Side-chain choices in a minibinder against a Sphingobacterium fimbrillin

A surface built largely from strands and loops, with nonpolar side chains scattered among hydroxyls, amides and charges, poses a chemical problem: a binder must cover the nonpolar groups without leaving the polar ones stripped of water and unpaired. The target here, a fimbrillin family protein from Sphingobacterium, presented such a site to a helical minibinder of 73 residues.

Target sequence, possibly one domain of the protein: MKTQLLTSIALVALMFSSCSKVDNLKEETSDQVRFTAGMKKATINNGITSSWQTGDQIGIFMLNTGTADVYGGMANKLYVTSDGIAFAPQPGHEIYYPVSDSKVDFIAYYPYRPSITALGDNYEIDLSTQANLAQNDLLWVKVNNGNNGYSKSTAGQVPLEFEHKLSKIAIVPNASTGMDDASLDWANMTVQVTGMNTAADFDLSTGTLSNPSAALAVAPFAKTAGALYEAIVLPATFAAAGDLQISFTVGTDVFVWKAAAGEQFEAGKQYTISLDIEKTGVNLSGITITDWATESRTGIAN

Starting binder: QEPTFEELLERIQRLIARLEGNPEAQRLAAKLYGATFLAMDDDQTVREFAGSFQEFLDKHRGAVPPEFALLMQ

Co-folded model of the target and the binder:
Amino acid sequence: MKTQLLTSIALVALMFSSCSKVDNLKEETSDQVRFTAGMKKATINNGITSSWQTGDQIGIFMLNTGTADVYGGMANKLYVTSDGIAFAPQPGHEIYYPVSDSKVDFIAYYPYRPSITALGDNYEIDLSTQANLAQNDLLWVKVNNGNNGYSKSTAGQVPLEFEHKLSKIAIVPNASTGMDDASLDWANMTVQVTGMNTAADFDLSTGTLSNPSAALAVAPFAKTAGALYEAIVLPATFAAAGDLQISFTVGTDVFVWKAAAGEQFEAGKQYTISLDIEKTGVNLSGITITDWATESRTGIAN
Amino acid sequence: QEPTFEELLERIQRLIARLEGNPEAQRLAAKLYGATFLAMDDDQTVREFAGSFQEFLDKHRGAVPPEFALLMQ
Repeated sequence: MKTQLLTSIALVALMFSSCSKVDNLKEETSDQVRFTAGMKKATINNGITSSWQTGDQIGIFMLNTGTADVYGGMANKLYVTSDGIAFAPQPGHEIYYPVSDSKVDFIAYYPYRPSITALGDNYEIDLSTQANLAQNDLLWVKVNNGNNGYSKSTAGQVPLEFEHKLSKIAIVPNASTGMDDASLDWANMTVQVTGMNTAADFDLSTGTLSNPSAALAVAPFAKTAGALYEAIVLPATFAAAGDLQISFTVGTDVFVWKAAAGEQFEAGKQYTISLDIEKTGVNLSGITITDWATESRTGIAN
Repeated sequence: QEPTFEELLERIQRLIARLEGNPEAQRLAAKLYGATFLAMDDDQTVREFAGSFQEFLDKHRGAVPPEFALLMQ
């Protein structure tokens, strides 16, 4: 067993005295890039808890340092987590450092798209549906080791500290005292958000949005019917009063909130919009803005 | 032993599902869910929120089933 293997390697006998080369080929993982996924992706995909989910898929590009040029065909390699903590390559998607000790940078993104073949391909954003918030939660990172790049000589784990590139809203409707009629069917309330663009282009090479379009009514995800509605939305500023509206249909009654001029949704932020629904209209009771990237509610207060 | 806010929200959500056929109790559970979410979002501790939770139970005692009191257990 061991003697025959060593004999075969010993027929490349000088390589046995440098058996690190055979071991390195057998241990391709020593030249394989290993990643940590620093989890700035927070509670949004599970509503309340912040974690990667089993089966989450990311795409990774390896670039010549300081450029957008993909090195060695290492484009859109698929990495998957089985435990919500570590990402491993799918077979045939392994990323290896350059053998020349050349320096590289990395770009990674979520959700993975197999149709992307080049860094210059457009990542089309479509937020017109909100039934699966995780699929709307665009995460992106570029890492360059403090502008020094990575090589096999800097071996170790490459930290992917993903950022949310979009914004999250959480809508909390409250029935005010005049609306306590038990005949109102709050469990079957429907909610629409109007005035928002739902489509945009995302440049994977720069992590930037452009060309917002497709202003459609959006039905937010009913996280808890009658209590909490969530959506992932394009960053935007709503310049005039009423440019952003939220409507609630309860039975045959429609209640509308019109946002004040200058309401803004920023990337990486969660906006919790608490609304009092009254017979005469919908009044804002508060907007809370939190860092989406720091989403453990216990122990992480800024 | 106190639940986390995340656990409390999950428990209320399950309670809403079990309250099918009792729309007044479902509405009150949804209201409690919203209040709990706002407390979490405002970075309260569960201990700070516990008083508001108990006040809610007391205010609605005749309308909430006994299962509401178990949510914080």

Every structure described, and every gain or loss, was estimated by computation rather than measured. Each mutant was made from the best design so far, called the template, and compared with it. Mutations always refer to the binder.

1. D43G was predicted to be advantageous, and this mutant became the template. D43, in a binder loop, had rested against target A301, whereas glycine kept no lasting contact with the target. The binder shifted, and its R27, on helix 2, gained a salt bridge with target D181. Glycine removes a charge and allows more backbone conformations, so the benefit may have come indirectly, from letting the binder settle differently.

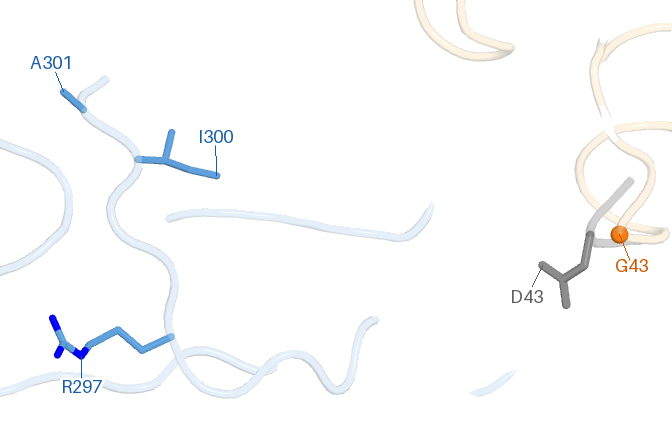
D43G with target R297, I300 and A301, showing the old side chain in gray, the new residue in orange and the target's residues in blue. Throughout, dashed lines are the polar contacts of just the one model drawn; some don't hold up in repeat predictions, and the text doesn't count them.

2. K31Q was predicted to bind worse, and the template kept its lysine. K31, on helix 2, had formed a salt bridge with target D181, while glutamine only grazed target A175. An amide can form hydrogen bonds but carries no charge to complement a carboxylate, which probably explained the loss.

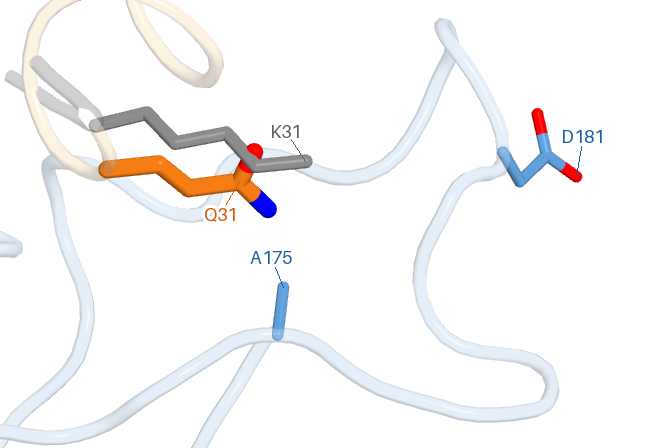
K31Q with target A175 and D181.

3. Q13E was far inferior by the score and was set aside. From helix 1, Q13 had made hydrogen bonds to target T224 and to the backbone of target K223. Glutamate merely brushed K223, and the binder changed position. The two side chains have nearly the same shape, but a carboxylate cannot donate a hydrogen bond, suggesting that the site needed the amide's donor or disfavored a negative charge.

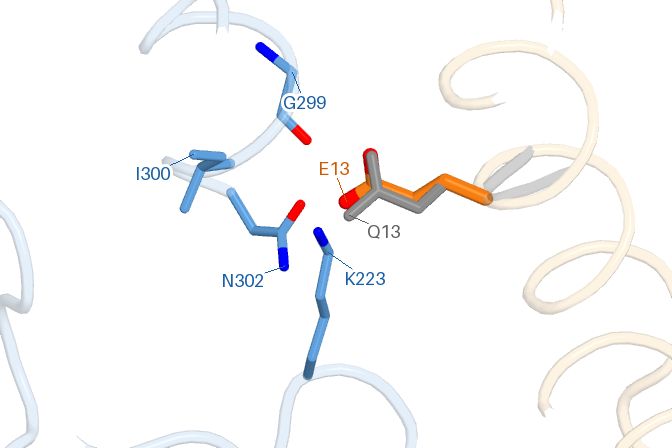
Q13E, with the old binder laid onto the new pose, beside target K223, G299, I300 and N302.

4. R27I was predicted to diminish binding greatly and was not kept. R27 had lain against target D181, A182 and W186 while pairing its charge with D181. With isoleucine, the binder could not be placed reliably on the target. A short, branched hydrocarbon presumably supplied neither the reach nor the charge of arginine.

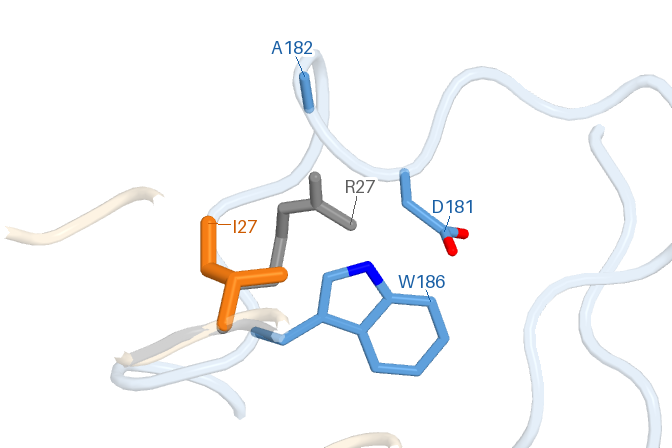
R27I, overlaid on the template's pose, with target D181, A182 and W186.

5. The Q13N mutant was expected to be a much weaker binder, so Q13 stayed. Asparagine retains the amide that had bonded to target T224 and the K223 backbone, but is one methylene shorter, and the mutant's position on the target was uncertain. Read alongside Q13E, this suggested that both the polar group and its distance from the helix mattered.

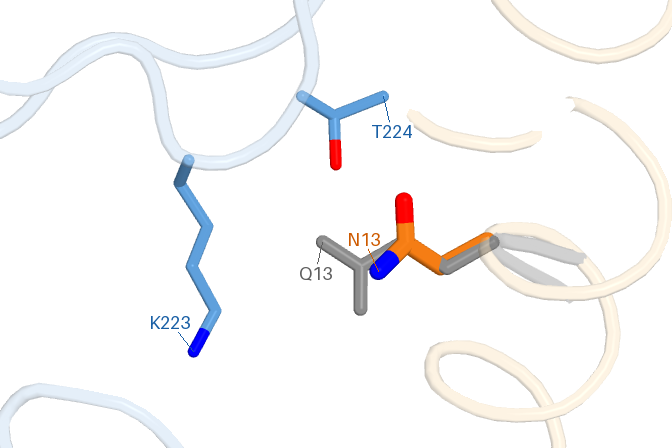
Q13N, overlaid on the template's pose, with target K223 and T224.

6. E10F was predicted to be severely damaging and was discarded. E10, on helix 1, had no persistent partner on the target, yet the phenylalanine mutant lacked a dependable binding arrangement. The contacts did not explain this result. A position without a visible role at the interface is not necessarily free to take a large aromatic ring.

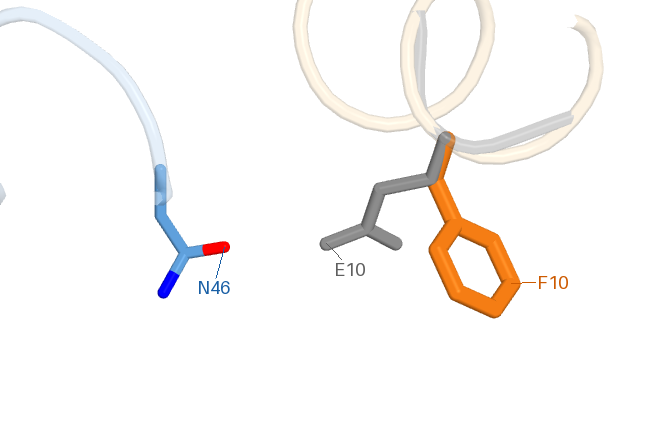
E10F, overlaid on the template's pose, with target N46.

7. R27S was predicted to bind far worse, leaving the template unchanged. Arginine's salt bridge to target D181 and its packing against A182 and W186 gave way to a complex too uncertain to interpret. Since small, polar serine and nonpolar isoleucine both fared badly, the likely requirement was a long side chain ending in a positive charge.

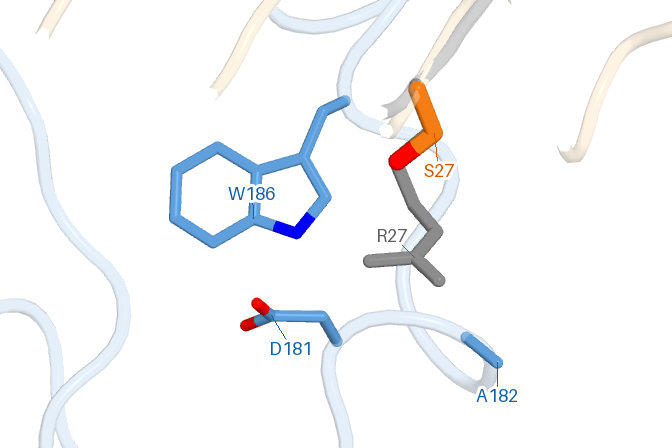
R27S, overlaid on the template's pose, with target D181, A182 and W186.

8. K31I was greatly inferior by the score and was dropped. Isoleucine could not reproduce lysine's ion pair with target D181, and no trustworthy placement of the binder emerged. Both replacements at this position removed the charge, but this one cost more than glutamine, perhaps because a β-branched hydrocarbon suits neither a helix nor a neighboring carboxylate.

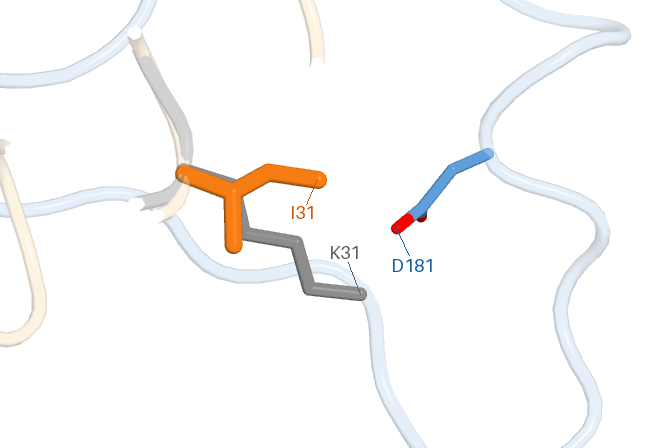
K31I, overlaid on the template's pose, with target D181.

9. E6N was predicted to diminish binding sharply, and E6 was retained. In the template, this helix 1 glutamate only skimmed target N46 and G47, while the mutant had no well-defined position on the target. Such light contacts did not account for so large an effect. Asparagine's poor helix-forming tendency was one possible contributor.

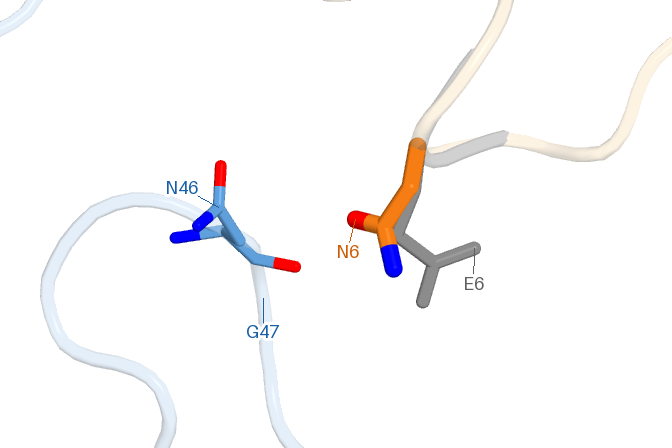
E6N, overlaid on the template's pose, with target N46 and G47.

10. Y33E was expected to give a far weaker binder and was not carried forward. Y33, on helix 2, had done two jobs, packing against target T224, A227 and L228 and forming a hydrogen bond with T224. The glutamate mutant could not be positioned with any certainty. Although glutamate can accept hydrogen bonds, it lacks the broad ring, and its charge would probably be costly to bury beside alanine and leucine.

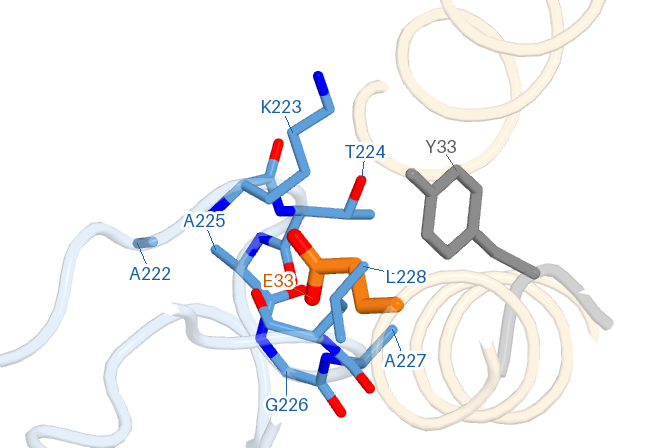
Y33E, overlaid on the template's pose, with the target segment from A222 to L228.

11. F37Q was predicted to be highly damaging, so the template stood. F37, one turn along helix 2 from Y33, had covered target A170, V172, L228 and T272, a mostly nonpolar patch on the strands. No reliable complex was obtained with glutamine. A flexible, polar side chain was presumably a poor match for a surface offering so few hydrogen-bond partners.

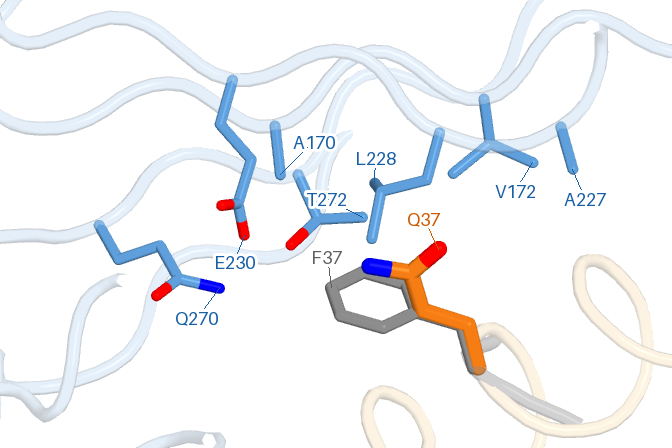
F37Q, overlaid on the template's pose, with target residues including A170, V172, L228 and T272.

12. F37M was far inferior by the score and was rejected. Methionine preserved the nonpolar character of the residue that had covered target A170, V172, L228 and T272, yet the binder's placement again became doubtful. Hydrophobicity alone therefore seemed insufficient. The two substitutions together pointed to the size, flatness and rigidity of the aromatic ring.

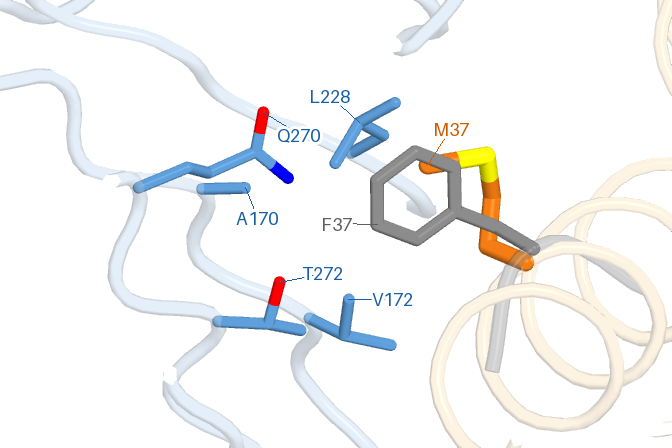
F37M, overlaid on the template's pose, with target A170, V172, L228, Q270 and T272.

13. A30R was predicted to boost binding greatly, and it joined D43G in the template. A30, on helix 2, had scarcely reached target A225 and A227. Arginine lay against target A187 and made a hydrogen bond to the backbone of A225, engaging two target loops. No salt bridge was seen for it, so the gain probably came from its length and its ability to donate a hydrogen bond to a backbone carbonyl.

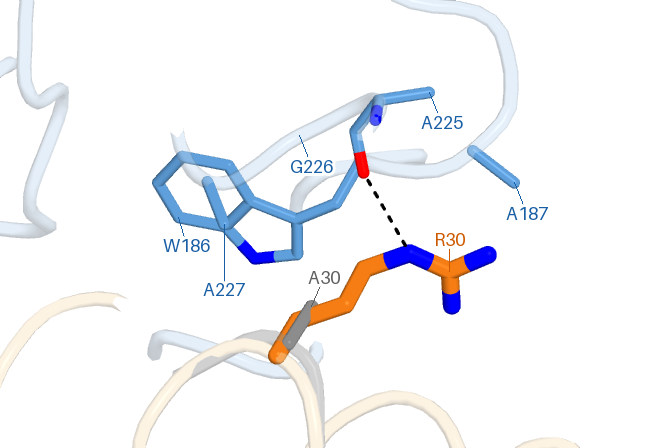
A30R with target W186, A187, A225, G226 and A227.

14. D41A was predicted to bind better and was added to the template. D41, on helix 2, had formed a hydrogen bond with target T272 and packed against T272 and T288; alanine kept only the packing with T272. The aspartate's salt bridge to target R297 in the starting design was already absent by this stage. Removing water from an unpaired carboxylate may have cost more than its hydrogen bond repaid, and alanine also favors a helix.

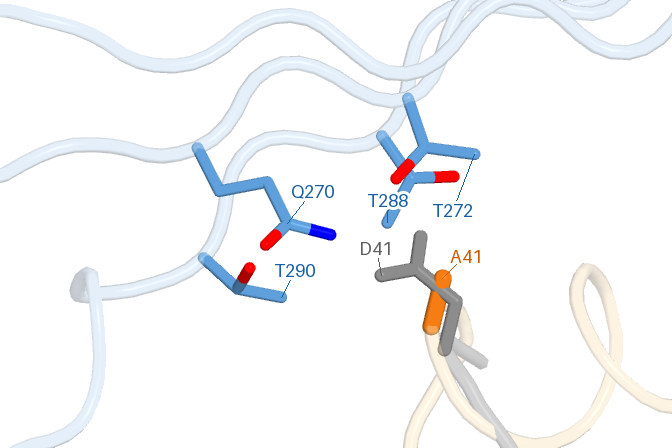
D41A with target Q270, T272, T288 and T290.

15. The Q13M mutant was expected to be a weaker binder, and glutamine remained. Methionine made only glancing contact with target K223 and T224, the hydrogen bonds were lost, and the binder moved. It has roughly glutamine's length without its amide, supporting the inference that both were needed. The penalty was smaller than for Q13E or Q13N, but the template had changed, so the three were not directly comparable.

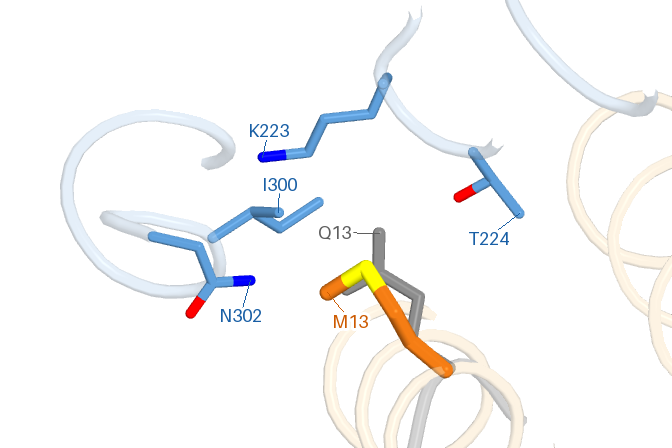
Q13M with target K223, T224, I300 and N302.

The best design overall was A30R+D41A+D43G, which was far superior to the start by the score and had a confidently predicted interface.

Final binder: QEPTFEELLERIQRLIARLEGNPEAQRLARKLYGATFLAMADGQTVREFAGSFQEFLDKHRGAVPPEFALLMQ

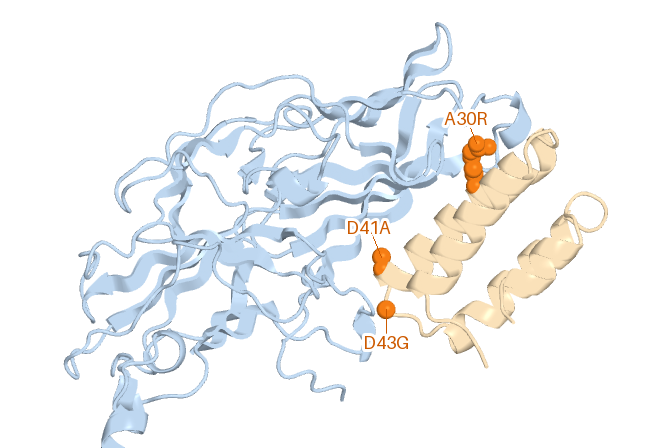
The whole final complex, with the target in pale blue, the binder in pale orange and the changes A30R+D41A+D43G as orange spheres.

The predictions favored an interface carried mainly by binder helix 2. Its aromatic residues were Y33, which packed against the target around T224, A227 and L228 and hydrogen-bonded to T224, and F37, which covered target A170, L228 and T272. Binder L38 lay against target V172 and S274 but was never varied. Long, positive side chains were preferred at binder positions 27 and 31, where arginine and lysine paired with target D181, and arginine at position 30 reached the backbone of target A225. On helix 1, glutamine at position 13 offered an amide of suitable length for target K223 and T224.

The predictions also favored alanine at binder position 41 and glycine at 43 over aspartate. They argued against removing either positive charge beside target D181, replacing the aromatic rings, or altering the length or chemistry of binder Q13. They also disfavored E6N and E10F, even though those binder glutamates made little or no contact with the target.